Shaping a minibinder for a DUF6924 protein

The surface to be covered lies on a DUF6924 domain-containing protein from Saccharopolyspora. Its loops and helices present a phenylalanine, methionines and several small polar side chains, along with many aspartates and glutamates. Against it sits a helical minibinder of 84 residues.

Target sequence: MKPFPTWDENSDMLLVRTDFSDDAVWRSVLSRMQGPTPEDEDEFTAEYLIVDDPAYAGLAKEQIYELTDPERGALFVVDKTTITDPEHPVWIVSVSDENERIDFRCLPEEAIGIENNLSMANMDLEEFHEAADSDGVFRGFED

Starting binder: MRIIRRWVRRLERQTQGLPELNRRARDYEERVEDLLERYPDRADEKEQEALEENRGMWEPGMSREAAADFLEILIDRVQELLEA

This is the structural model for those sequences.
């Protein structure tokens, strides 16, 4: 199975699709992860390296570790749970060897902030993980 | 300087319809390449120092103009650290 592009090849945040059962939900989730278009808002937005290839359907966490350059640190995965759960929680998988391998979830709308903060080295993934709700889903920081 | 360069290029892509900001993004990219050429062994270290000093200053939902301003601050700081 072909590895995902390395960080050196393309340093954008990796977003991997592993469930192909509902294209409409996939596109809706992706739209929410990308946020408003530049035409609709003046906001600086997230950009992803999107892997939308049925060859990666149903990847287990161990396969994701094997296919992902550790230098990426983390990636987003849209899997069966994301597609089928009413809240559409997006999977976040840490692949960094420096930190404990963490995985948890976030609401699609929260992906923009996570992407921006990780890619600018402004925050660590652990800060979002610690702020996730008891069900493992990050729904934003409390004030 | 791979982090700052990535964000400058993203700003350039997101400002295709905003000529003034797009010009700023292209100028920032040129500055980053200049610093890398002049200081090939130290630029990445000083980038990390500048990013750490500004940790917590980035806010999601920042306007493209505010992002440009922040990138300029980072580039200015890296240059200052390299030339000090």

The binder meets this surface mainly with its first helix, its fourth helix and the loop leading into the fourth. Every structure here is predicted, and every outcome comes from comparing computed interfaces, with nothing measured. Each step is judged against the current lead, the best design up to that point.

What does R2M, near the binder's amino terminus, do? In silico it ties with the starting design, which stays the lead. The arginine rests against target W7 and forms a salt bridge with target D8. Methionine keeps only the W7 contact, and binder R6 and L74 lose their packing on target S119 and M120, respectively. The bridge to D8 appears dispensable.

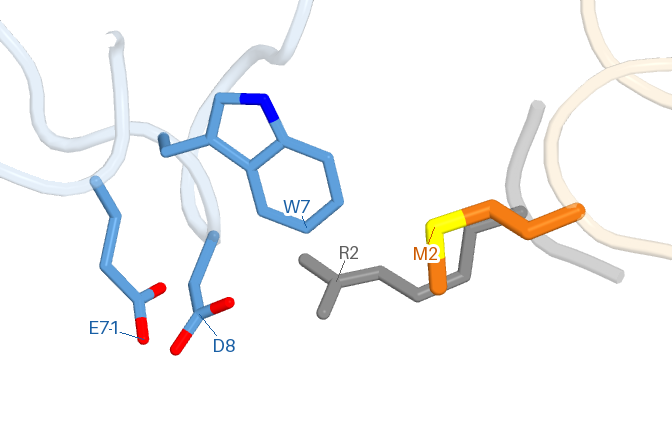
R2M beside target W7, D8 and E71, with the old side chain in gray, the new one in orange and target residues in blue. Each close-up shows one of several predicted models, with close polar atoms joined by dashes; the discussion ignores those that don't recur across predictions.

How does L11F, in the first helix, compare? It performs about as well as the current lead, so leucine stays. Both side chains lie against target F44, and a second aromatic ring seems to add little to the hydrophobic contact that leucine already provides.

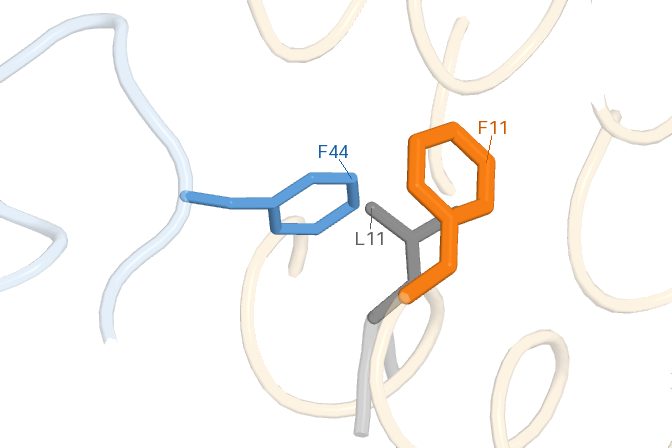
L11F next to target F44.

What about W58F, in the loop before the fourth helix? This substitution outperforms the lead in silico and is carried forward. Tryptophan touches target F44, N116, M120 and N122, whereas phenylalanine settles against N116, N117 and N122, keeping the backbone hydrogen bond to N122. The smaller ring may fit more comfortably among these asparagines.

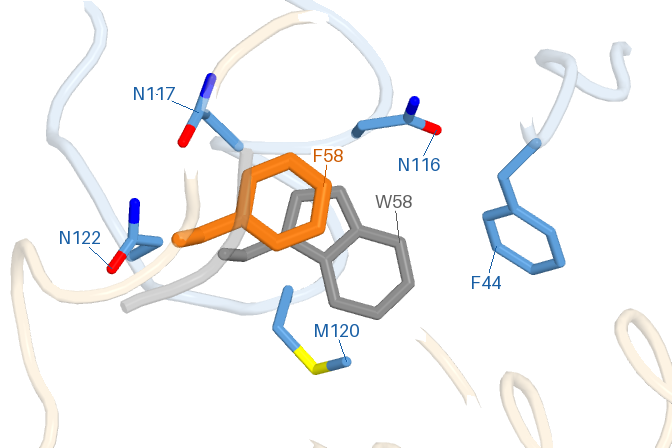
W58F among target F44, N116, N117, M120 and N122.

What happens when M62G, in that loop, joins R64L, in the fourth helix? The computed result is essentially unchanged, and neither is kept. Glycine gives up the methionine's main-chain hydrogen bond with target F44. Leucine loses the arginine's side-chain bonds to the backbone of target E41 and D42, but retains the main-chain bond to D42 and lies along D42, E43 and F44. Some packing disappears elsewhere too, so the contacts do not readily explain the tie.

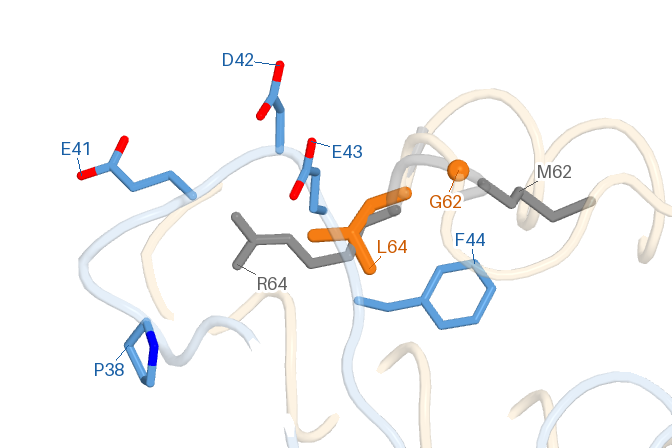
M62G and R64L with target P38 and E41 through F44.

How do W7M in the first helix and S63P in the loop fare together? The pair outperforms the current lead in silico and takes its place. Binder W7 hydrogen-bonds to target S119 and contacts F44, N116 and M120; methionine drops the bond and fits against F44, S119 and M120. Binder S63 leans on target D42, which proline only grazes. Binder R10 and R13 gain salt bridges to target D12, while R2, R6 and Q14 of the binder give up some contact. A flexible methionine may let the helix seat better, or proline may steady the loop, but the step cannot separate them.

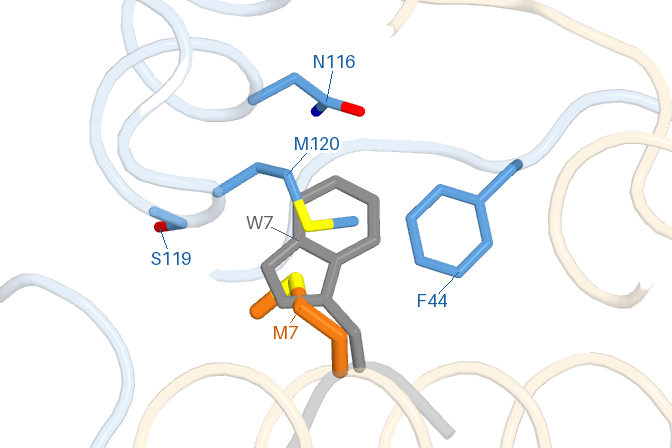
Binder W7M with target F44, N116, S119 and M120.

What follows from R55Y, just after the third helix? It underperforms in silico, so arginine remains. Both residues lie against target N122 and M123, but arginine's salt bridges to target D124 and E127 become hydrogen bonds from a neutral tyrosine. Neighboring carboxylates probably prefer a positive partner, and the design falls behind even though binder R2 regains its bridge to target D8.

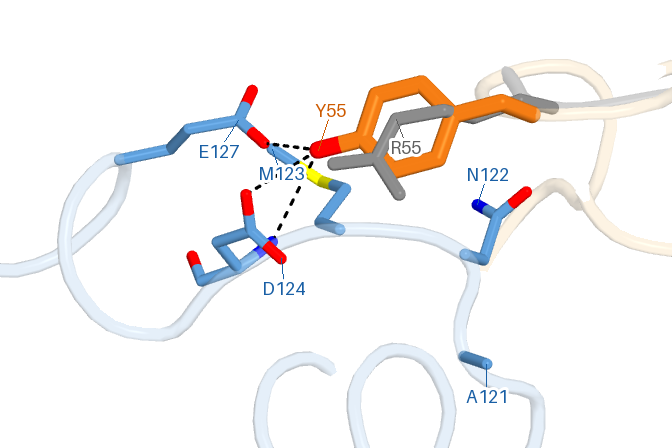
R55Y facing target A121 through D124 and E127.

And R55L, at the same position? It underperforms the lead by a wide margin in silico and is dropped. No reliable placement of the binder emerges, so there are no new contacts to read. Leucine can offer target D124 and E127 neither charge nor side-chain hydrogen bonds, a plausible reason for it to fare worse than tyrosine.

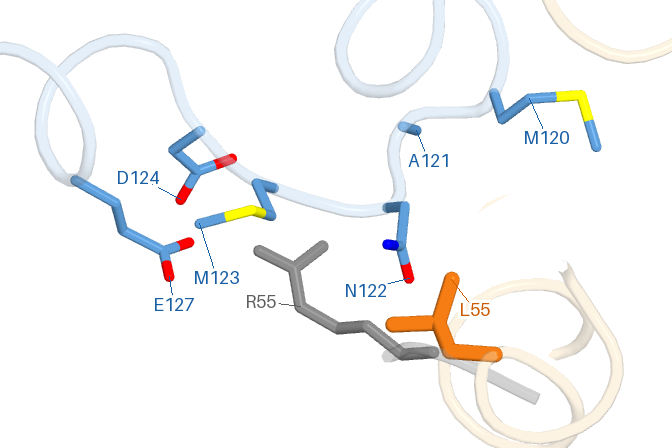
R55L with target M120 through D124 and E127.

Where do M7Q in the first helix and G56N in the loop take the design? In silico it underperforms heavily, and the lead stands. Glutamine hydrogen-bonds to target S119 and still touches M120, but lacks methionine's contact with F44. Asparagine keeps glycine's backbone bond to target N122. Binder R10 and R13 lose their bridges to target D12, and binder R55 comes off target M123. A polar amide may suit the hydrophobic patch poorly, or the loop may need glycine's freedom to bend.

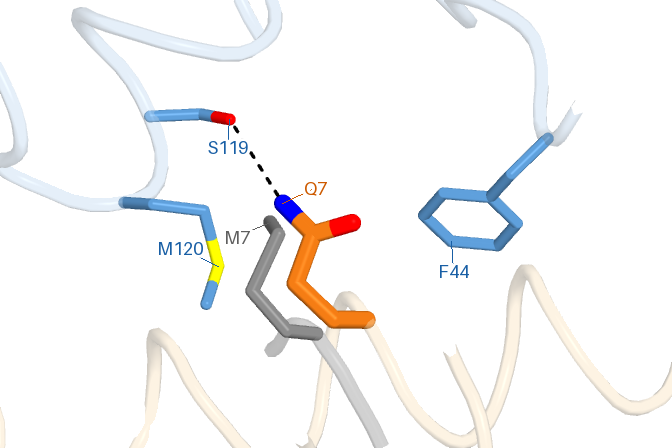
Binder M7Q near target F44, S119 and M120.

What comes of the loop substitutions P60Y and P63V? Together they greatly underperform the current lead in silico, and both prolines stay. Binder P60 sits on target G113 and N116, while tyrosine keeps G113 and reaches to M123 and F141. Valine, like the proline it replaces, hardly meets the target. In the binder's first helix, I3 leaves target M120, R6 loses its bond to target S119, and M7 leaves target F44. The bulky ring may disturb the binder's seating, though valine could share the blame.

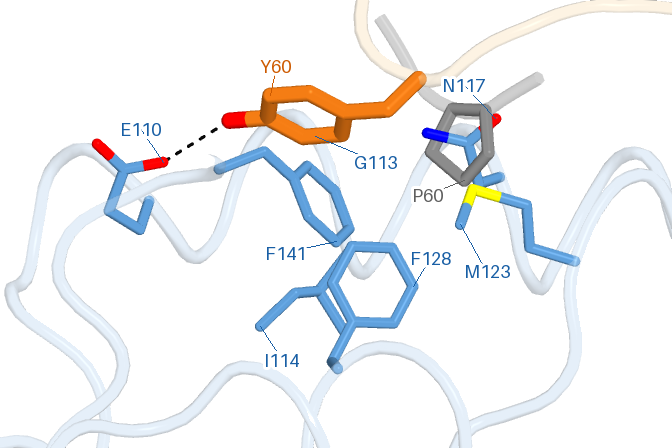
P60Y, with the old binder laid onto the new pose, among target residues including G113, M123 and F141.

How does P60S do on its own? It outperforms in silico, giving a new lead. Where proline presses on target G113 and N116, serine only brushes I112, G113, N116 and N117, and binder R2 recovers its bridge to target D8. Such light contacts do not explain the gain, though a small polar residue may suit the nearby asparagines.

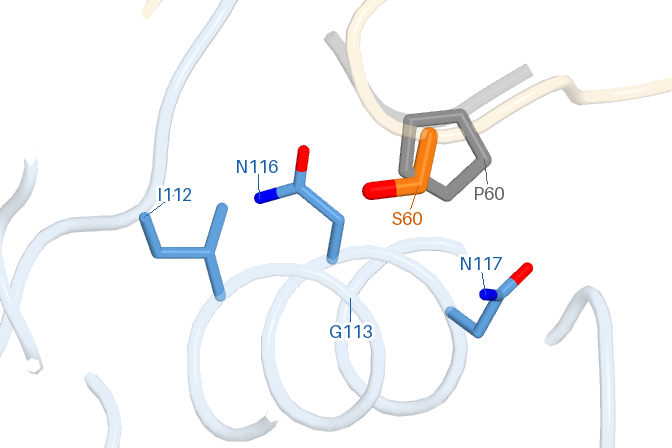
P60S alongside target I112, G113, N116 and N117.

What does R55H make of the position after the third helix? The design underperforms sharply in silico, so arginine is retained. Histidine touches target N122 and bonds to its backbone, but the arginine's contact with target M123 and its bridges to D124 and E127 are gone. Shorter and mostly neutral, histidine seems unable to serve that acidic pair.

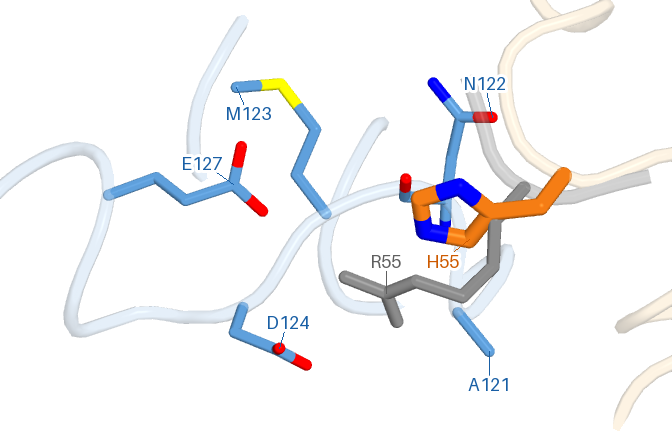
R55H beside target A121 through D124 and E127.

What is the effect of R6F, early in the first helix? This variant falls far below the lead in silico and is set aside. Arginine lies against target S11 and S119 and hydrogen-bonds to the backbone of each. With phenylalanine, the predicted arrangement is too uncertain to interpret. A broad, rigid ring may not fit here, but the step does not show that arginine itself is required.

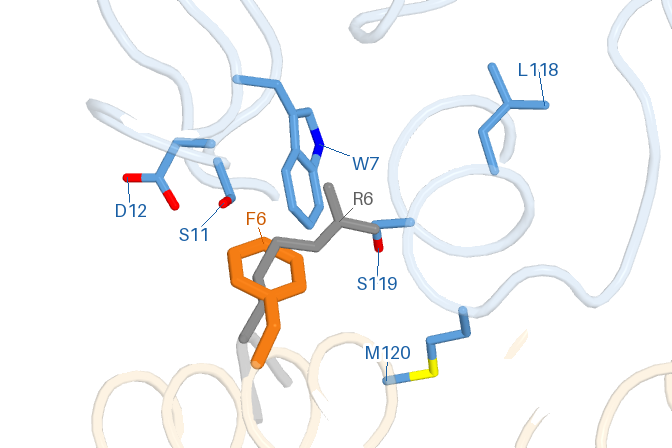
R6F with target W7, S11, D12 and L118 through M120.

What about L18Q, in the loop after the first helix, with N54H, in the third helix? The combination outperforms the current lead in silico, and both are adopted. Leucine has no consistent partner, whereas glutamine hydrogen-bonds to target D42. Histidine only skims target N122, as the asparagine does, while binder R55 gains packing on that residue. The added bond to an acidic loop is an appealing explanation, although neither substitution is tested alone.

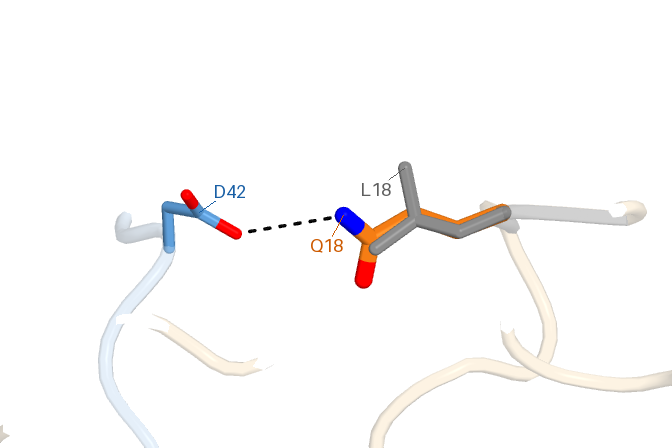
L18Q next to target D42.

How does the design respond to R6P in the first helix and F70Y in the fourth? It outperforms the lead in silico, and both substitutions go forward. Proline gives up arginine's bonds to target S11 and S119 and nestles against target W7 and S11. Tyrosine rests on target M120 just as phenylalanine does. Binder I3 picks up target A121, and binder R55 loses its packing on target N122. Proline is often tolerated near the start of a helix, and its compact ring may fit where a phenyl group does not, but the credit belongs to the pair.

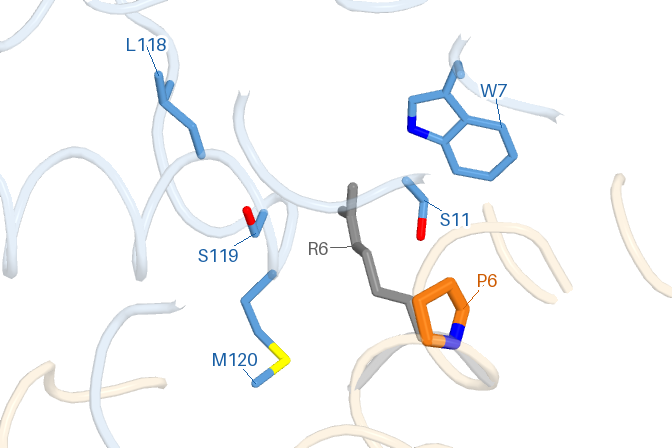
R6P with target W7, S11 and L118 through M120.

What do Q14L in the first helix and S60A in the loop do together? They underperform markedly in silico, and neither is kept. Glutamine hydrogen-bonds to target E47 and the backbone of T45, while leucine merely lies against E47. In the current lead, binder S60 touches and hydrogen-bonds to target N116; alanine only grazes N117. Binder I3 also loses target A121. Removing polar partners is the likely cost, though its division between the two sites is unknown.

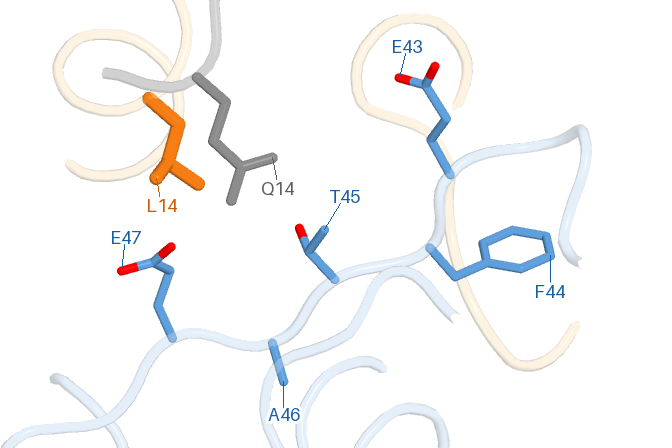
Q14L along target E43 through E47.

What happens with R10G, in the middle of the first helix? In silico it underperforms by a large margin, leaving the lead in place. Arginine bridges to target D12 and E115 and lies across F44 and E47; glycine makes no lasting contact. The binder shifts, with its I3 and L11 losing their packing as its M7, Q14 and M62 find new contacts. The missing side chain probably matters, and glycine may also loosen the helix.

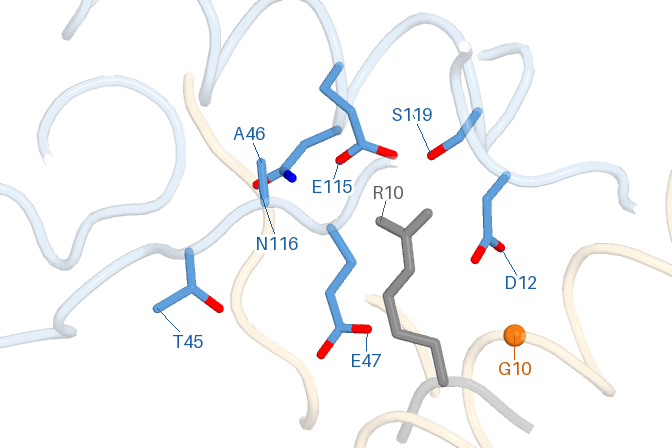
R10G among target residues including D12, E47 and E115.

And how does R10Y compare? It too greatly underperforms in silico, so arginine stays. The prediction yields no trustworthy binding arrangement. Tyrosine supplies bulk but cannot form arginine's salt bridges to target D12 and E115, which suggests that this site calls for charge and reach.

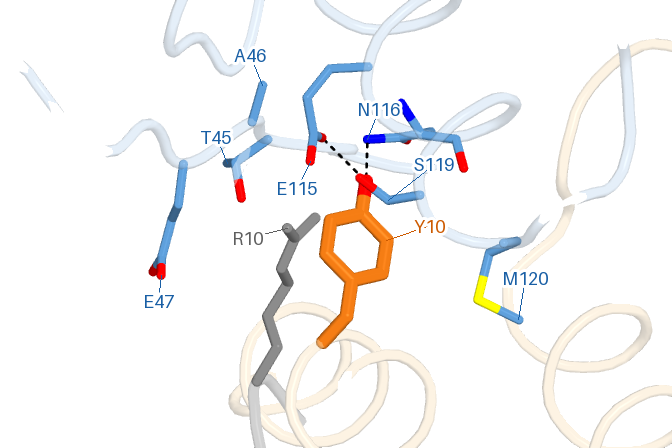
R10Y with target T45 through E47, E115, N116, S119 and M120.

The best design overall carries R6P, W7M, L18Q, N54H, W58F, S63P, P60S and F70Y. It far outperforms the starting binder in silico, and its interface is predicted with confidence.

Final binder: MRIIRPMVRRLERQTQGQPELNRRARDYEERVEDLLERYPDRADEKEQEALEEHRGMFESGMPREAAADYLEILIDRVQELLEA

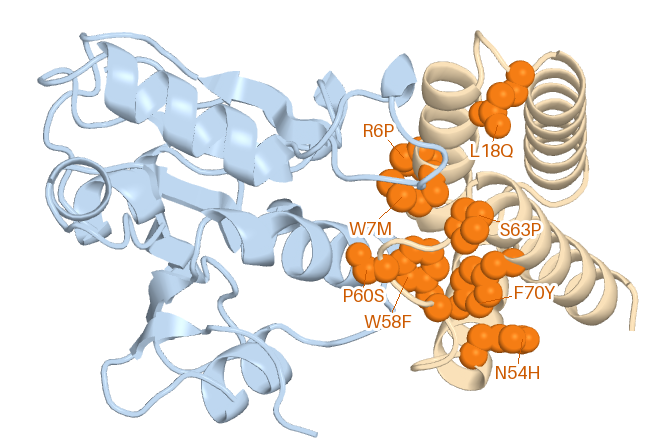
The final complex, with the target in pale blue, the binder in pale orange and side chains that differ from the start as orange spheres.

What, then, does this target want from a binder? Most clearly, the predictions favor long, positively charged side chains at its acidic sites: binder R10 for target D12 and E115, and binder R55 for target D124 and E127. Every replacement tried at either position underperforms. Binder R13 adds bridges to target D12 and E47 but is never varied, while the charge on binder R2 appears optional.

Over target F44 and M120, the predictions favor hydrophobic cover, supplied by binder I3, M7, L11, F58, A67, Y70 and L71. Bigger is not necessarily better: in the binder, phenylalanine beats tryptophan at 58 and adds nothing over leucine at 11. The modelled backbone of binder residues 56 to 58 holds target N122, and polar side chains complete the interface, with binder Q14 bonding to target T45 and E47, Q18 to target D42 and S60 to target N116.

The predictions argue against removing either key arginine or placing phenylalanine at binder position 6, where proline is accommodated. Less certainly, because these substitutions come in pairs, they also discourage glutamine at binder position 7, asparagine at 56, tyrosine at 60, valine at 63, and the loss of hydrogen-bonding side chains at 14 and 60.